# Shaping a nanobody against a stress-response A/B barrel protein

The target is a stress-response A/B barrel domain-containing protein, possibly just one domain of it. The site spans a helical face and the neighbouring strands, mixing exposed aromatic side chains with charged ones.

Target sequence: MMIARWSIEAKFGHKPEVVAEMQRWLREIGSQVGWTPERVRLLNGSIGARESTIQSEVEIADLAELDAVWRKLGSLDAHAAWSRALEPHVVSGTQRWDIFRVIG

Starting nanobody: QVKLQESGGGLVQPGESLTLSCAVSVRLSDLLAVGWYRQAPGKQREMVASILFGGDTLYLDSVKGRFTVSRDNTKNTVKLQMNSLKPEDTAIYYCNALRFRLFQFRQYWGQGTQVTVSS

Structure prediction before any mutation:
């Protein structure tokens, strides 16, 4: 069992747009790769974490699931369009993936 | 923009070994995954072995214990050591890379190298 987490920083004043695009991604794209709203948590920084930080977190069975999802997303025109829609609202160079093994 | 060039294919007898090599035109640290796919005549292309950016490996079940994927980050090369080859391993083997950039996932493919295991 593993956790896949994607993180991004919203530009100052653009957080509502980033949150809206992430929610749209779950409705329209996530279902096509098995990452449905029931499986994915969207997180925003509060105390300790920056208010600008937005994260998507999903529990995955293994790295094979992650690899398959990443490759499927690359084939979806809707994902490419979503990426372009998101880009003006986020701080360039701040996206990252972090993968964790569940130990407890 | 990522170029991949395979080498090391050939004709061998069952039980023999081959080493495939792939030269990659970008630093391997810039990629989410690198590895090997194969396609036999009349079949769909399938993943054989892959190395993810953290170093973890994935293998097709039928090659586990026989095939080993490795990378050399200083030479930007990916290798597939294929031991105990069987006729069912006969296929064109493709080097593959997955890049994540500007929120996009892109795959790149080499031209392929033929591996033939005589029956």

Residues are numbered sequentially along each chain, not by an antibody scheme. Nothing here is measured: both the structures and the effects on binding are computed.

At the start, the binder's CDR1 and CDR2 loops lie against the target's Leu63, Asp67 and Trp70, while CDR3 stretches from the target's Arg71 to its Trp6 and Trp97. Each variant is compared with the baseline, the best design up to that point.

## The CDR3 loop and the edges of the site

With A33T + F100Y + F103L, the predicted interface is better than that of the starting design. The binder's Ala33 scarcely reaches the target, whereas Thr33 rests on the target's Trp70 and hydrogen-bonds to Arg71. Tyr100 keeps the phenylalanine's contacts with the target's Gln95 and Trp97, and adds packing and a hydrogen bond to Trp6. Leu103 gives up the target's Trp6, Ile8 and Val90 but gains Leu86, and its backbone hydrogen bond moves from His79 to Ser83. The new polar contacts may help, though this variant cannot apportion credit. All three substitutions enter the baseline.

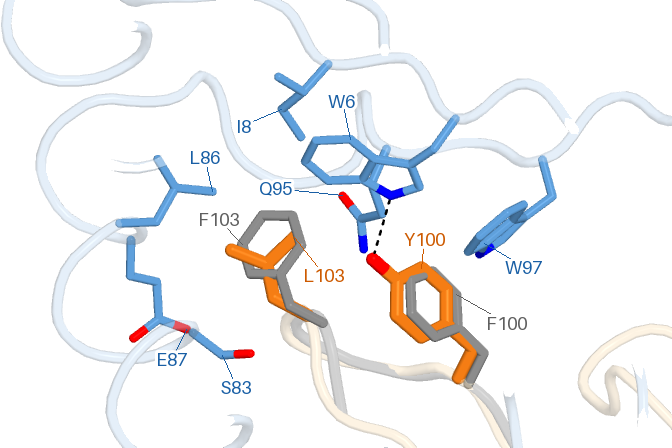
F103L and F100Y near the target's Trp6, Ser83, Glu87, Gln95 and Trp97, with old side chains gray, new ones orange and target residues blue. In every panel, a dashed line is a polar contact in that particular model; the text counts only contacts that most of the models share.

The L58D + Y100M + L103P variant is predicted to lose a great deal of affinity. The binder's Leu58 covers the target's Leu63 and Ala64; Asp58 loses both and brings negative charge near Asp67. Met100 exchanges the tyrosine's contacts for a backbone hydrogen bond to the target's Gln95. Pro103, which has no backbone NH, loses the bond to the target's Ser83 and lies against Arg84 and Glu87. Any of these could contribute, and none is kept.

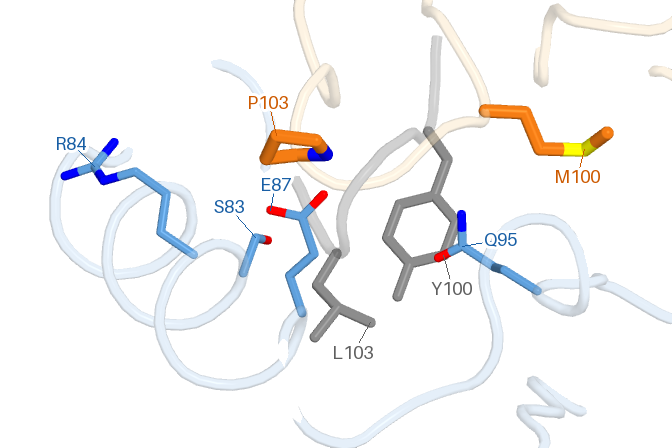
L103P and Y100M near the target's Ser83, Arg84, Glu87 and Gln95, with the old binder laid onto the new pose.

If Q104R is built into the binder, the target is expected to find it an essentially unchanged partner. Gln104 touches the target's Ala80, while Arg104 leans on Arg84. The new packing may offset the repulsion between two positive charges. The baseline keeps glutamine.

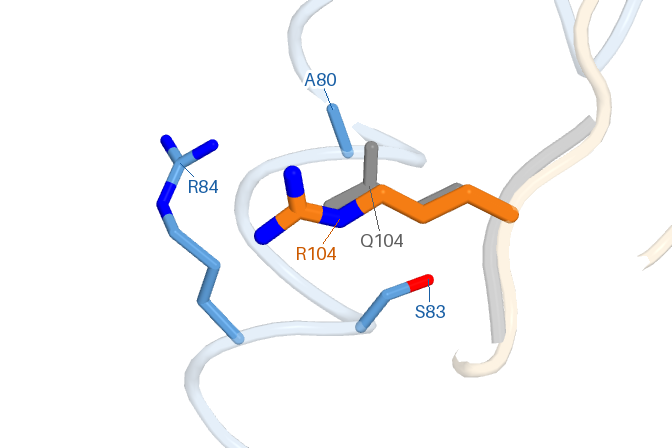
Q104R beside the target's Ala80, Ser83 and Arg84.

With L58Y, the binder likely ranks alongside the baseline. Tyr58 retains the leucine's contacts with the target's Leu63 and Ala64, and adds packing and a hydrogen bond to Asp67. Nearby binder residues both gain and lose contacts, so an extra hydrogen bond need not mean a net gain. Leucine stays.

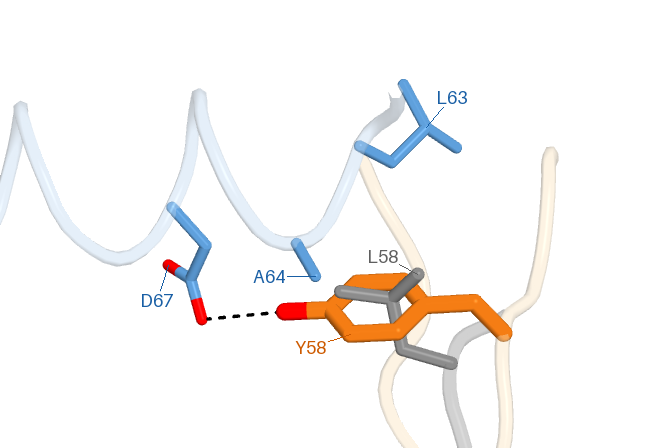
L58Y beside the target's Leu63, Ala64 and Asp67.

The modelled interface for L103Y is worse than the baseline's. Compared with leucine, Tyr103 reaches the target's Ile8 and Val90 but leaves Leu86, and its backbone bond returns to His79. The binder's Tyr100 also stops packing against the target's Trp6. The larger ring may unsettle its neighbour, and it is not adopted.

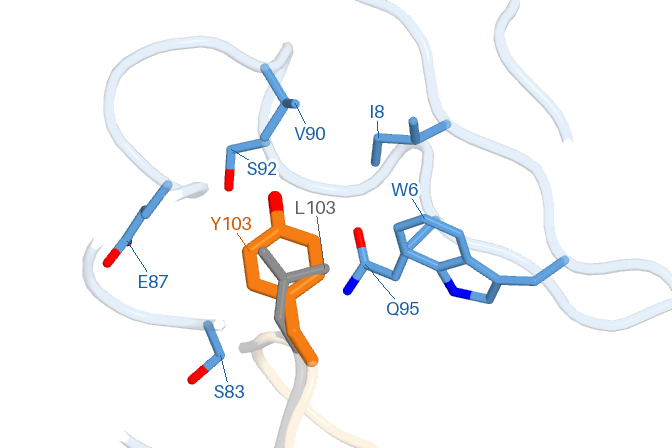
L103Y among the target's Trp6, Ile8, Ser83, Glu87, Val90 and Gln95.

## Around the target's Trp70 and Trp97

The F105M variant loses predicted affinity. Met105 touches the same target residues as Phe105: Trp70, Leu73, His79 and Trp97. Elsewhere, the binder's Phe53 loses the target's Trp97 and Leu103 stops packing on Ser83, although Ser50 gains a hydrogen bond to Asp67. A flat, rigid ring probably fits this largely aromatic pocket better than a flexible chain. Phenylalanine stays.

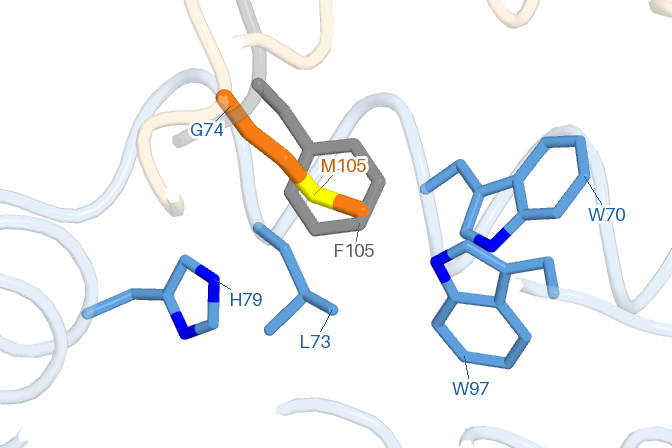
F105M among the target's Trp70, Leu73, His79 and Trp97.

Given L32F, the binder is predicted to be a looser partner for the target. Phe32 keeps the leucine's contact with the target's Trp70 and adds Trp97. However, the binder's Tyr100 loses its packing on Trp6, and Phe105 loses His79. The added bulk may disturb CDR3, so the substitution is dropped.

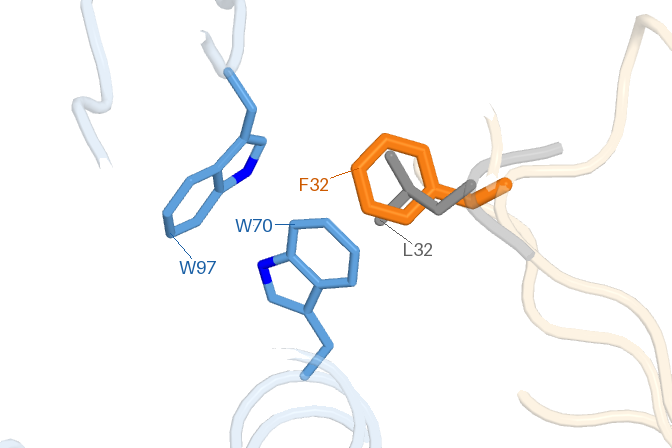
L32F beside the target's Trp70 and Trp97.

With L32D, the binder likely ranks below the baseline. The short, charged Asp32 only grazes the target's Trp70, and the binder's Phe53 loses both Trp70 and Trp97. Together with the previous variant, this suggests that position 32 suits a medium-sized hydrophobic side chain. Leucine remains.

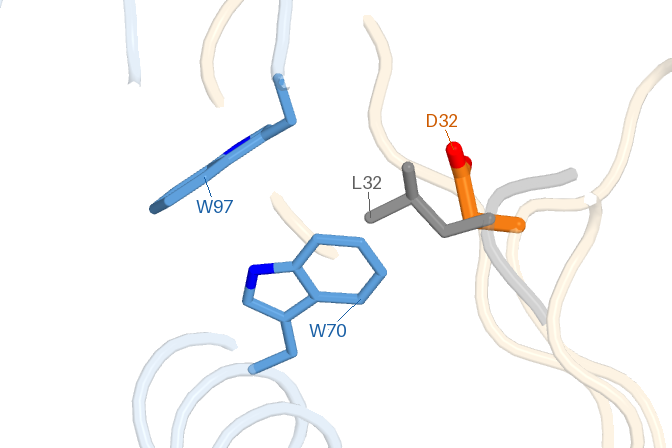
L32D beside the target's Trp70 and Trp97.

For L32I + F53P + F105T, the predicted interface is far worse than the baseline's. Ile32 and Pro53 still meet the target's Trp70, but Pro53 misses Trp97. Thr105 abandons the phenylalanine's pocket and touches only the target's Gly74. The salt bridge from the binder's Asp56 to the target's Arg101 also disappears. Removing two rings plausibly hollows out the interface, though no single substitution can be blamed. None is carried forward.

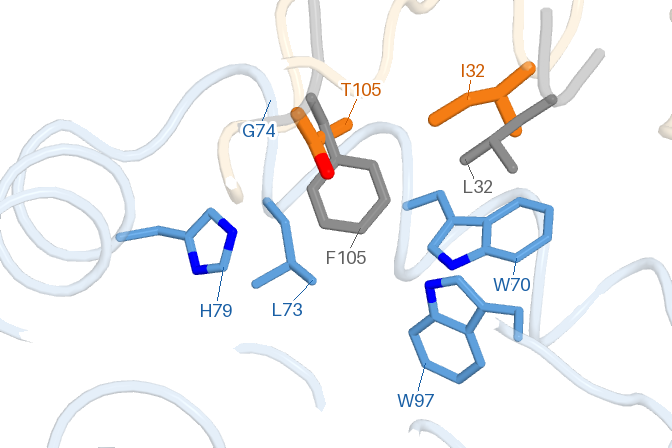
F105T and L32I near the target's Trp70, Leu73, Gly74, His79 and Trp97.

The L32I + T33A + Y100S variant suffers a large predicted loss of affinity. Ile32 again holds the target's Trp70, but Ala33 forfeits the threonine's packing there and its hydrogen bond to Arg71. Ser100 merely brushes the target's Gln95 and reaches neither Trp6 nor Trp97. The two shortened side chains are the likelier causes, and the baseline stands.

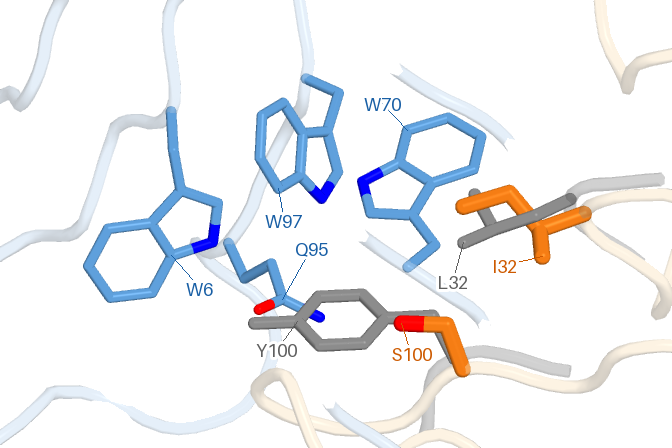
Y100S and L32I near the target's Trp6, Trp70, Gln95 and Trp97.

With Q107E in the binder, the target is expected to have about as tight a partner as before. The glutamine's hydrogen bond to the target's Arg71 becomes a salt bridge, while the binder's Phe53 and Tyr100 each lose some packing. Pairing charges costs favorable interactions with water, which may also limit the return. Glutamine is retained.

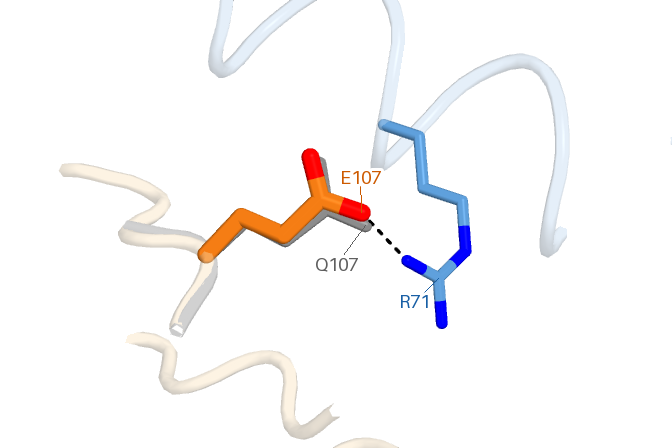
Q107E beside the target's Arg71.

With F105L, the binder likely falls below the baseline. Leu105 keeps only the target's Leu73, losing Trp70, His79 and Trp97. As with methionine, hydrophobicity alone appears insufficient without the ring's size and shape. Phenylalanine stays.

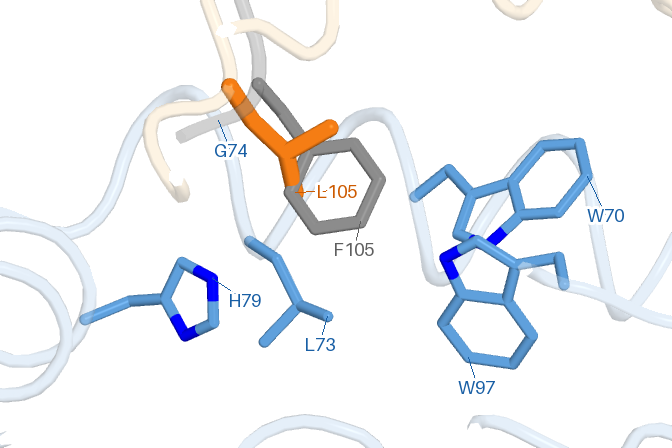
F105L among the target's Trp70, Leu73, His79 and Trp97.

## The Asp67–Arg71 helix and the Gln95 edge

The modelled interface for T33E is better than the baseline's. Glu33 keeps the threonine's contact with the target's Trp70, replaces its hydrogen bond to Arg71 with a salt bridge, and packs against Asp67 despite their like charges. A polar side chain with more reach seems to suit this stretch of helix. Glu33 joins the baseline.

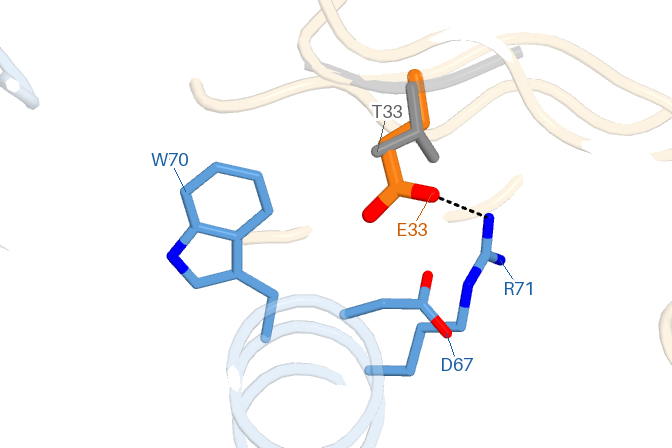
T33E beside the target's Asp67, Trp70 and Arg71.

The Y100R variant is predicted to lose much of its affinity. Arg100 touches only the target's Gln95, losing both tryptophans and the hydrogen bond to Trp6. New backbone bonds from the binder's Leu102 and Leu103 evidently do not compensate. Methionine and serine also lose these contacts, but this lone substitution is the clearest evidence that the tyrosine matters. It stays.

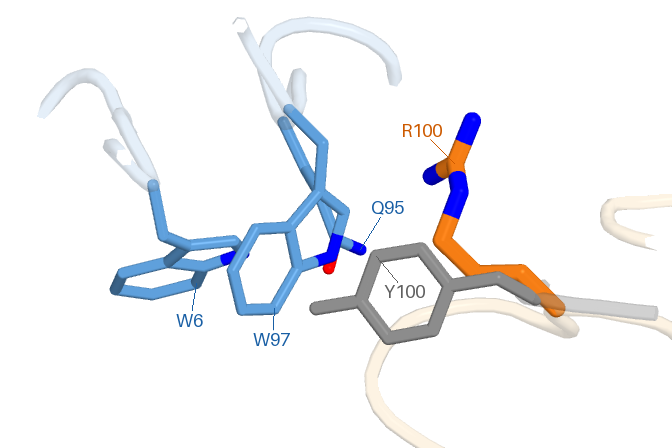
Y100R beside the target's Trp6, Gln95 and Trp97.

If L102M is introduced, the target should find the binder a comparable partner, according to the prediction. Both side chains only skim the target's Glu87 and Gln95, so there is probably little to gain or lose. Leucine is kept.

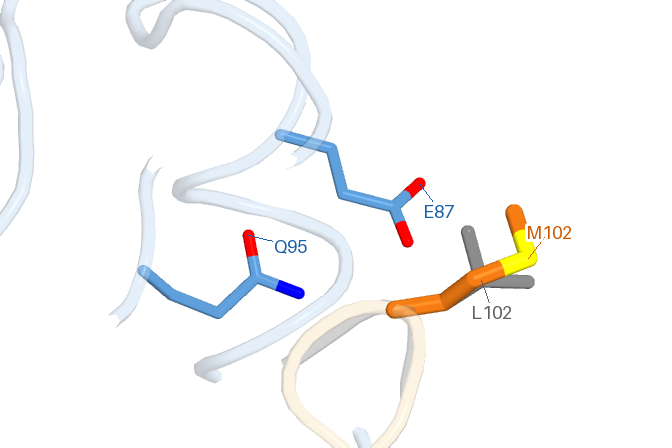
L102M near the target's Glu87 and Gln95.

With L52F, the binder likely ranks above the baseline. Leu52 rests on the target's Leu63, whereas Phe52 spans Leu63 and Trp70. The broader ring plausibly covers more of this hydrophobic patch, and it becomes part of the baseline.

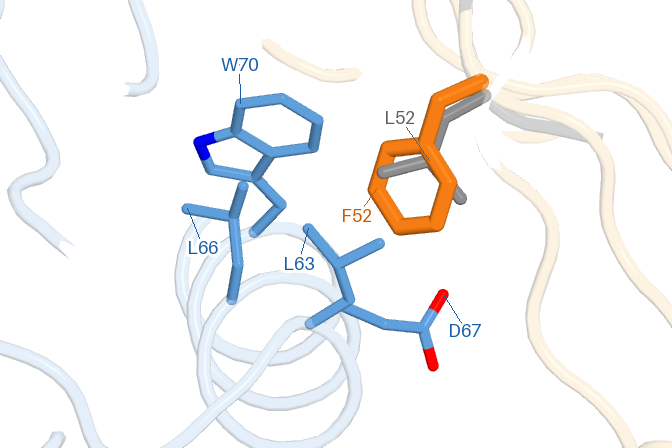
L52F beside the target's Leu63, Leu66, Asp67 and Trp70.

The predicted interface for E33N is about equal to the baseline's. Asn33 gives up the salt bridge and the glutamate's packing, but avoids the charge repulsion and hydrogen-bonds to both Asp67 and Arg71 on the target. Engaging both residues may therefore matter more than carrying a charge. Glutamate stays.

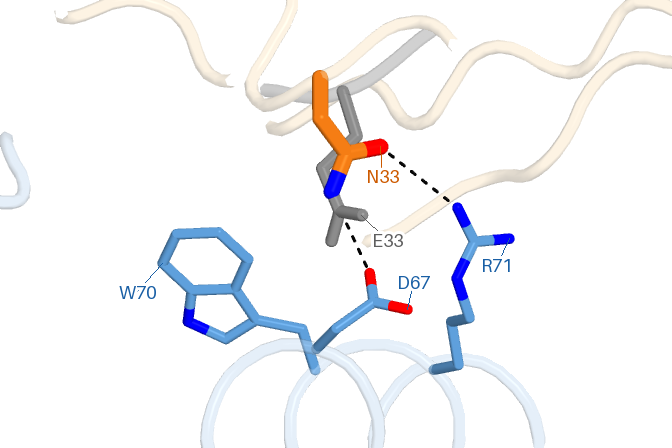
E33N beside the target's Asp67, Trp70 and Arg71.

## The whole interface

The best design carries A33E + L52F + F100Y + F103L. It is predicted to bind far better than the starting nanobody, with a confidently modelled interface.

Final sequence: QVKLQESGGGLVQPGESLTLSCAVSVRLSDLLEVGWYRQAPGKQREMVASIFFGGDTLYLDSVKGRFTVSRDNTKNTVKLQMNSLKPEDTAIYYCNALRYRLLQFRQYWGQGTQVTVSS

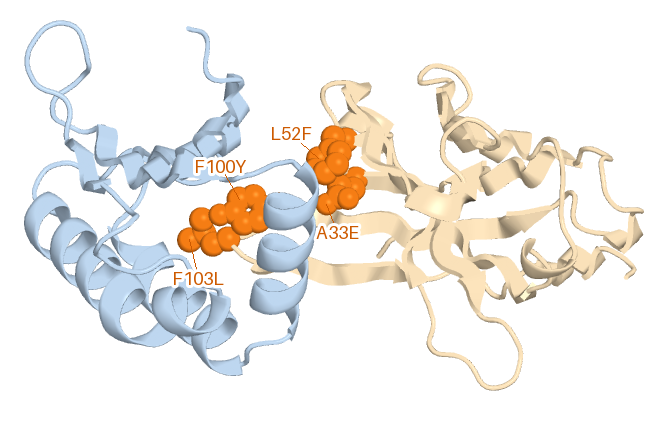
The final complex, with the target pale blue, the binder pale orange and side chains that differ from the start as orange spheres.

The predictions favor a binder that covers the target's exposed tryptophans with well-fitted hydrophobic groups. That means tyrosine at binder position 100 for Trp6 and Trp97, phenylalanine at 105 between Trp70 and Trp97, and phenylalanine at 52 across Leu63 and Trp70. Leucine is preferred to phenylalanine at 32 and to tyrosine at 103.

They also favor polar partners around the target's Arg71: glutamate or asparagine at binder position 33, alongside the hydrogen bonds from Tyr37, Asn96 and Gln107. The binder's Asp56 pairs with the target's Arg101, though its contribution is untested. Positions 58, 102, 104 and 107 each tolerate the single substitution tried, without predicted gain. The changes to avoid are removing the rings at 100 or 105, putting aspartate at 32, and adding bulk that disturbs neighbouring contacts.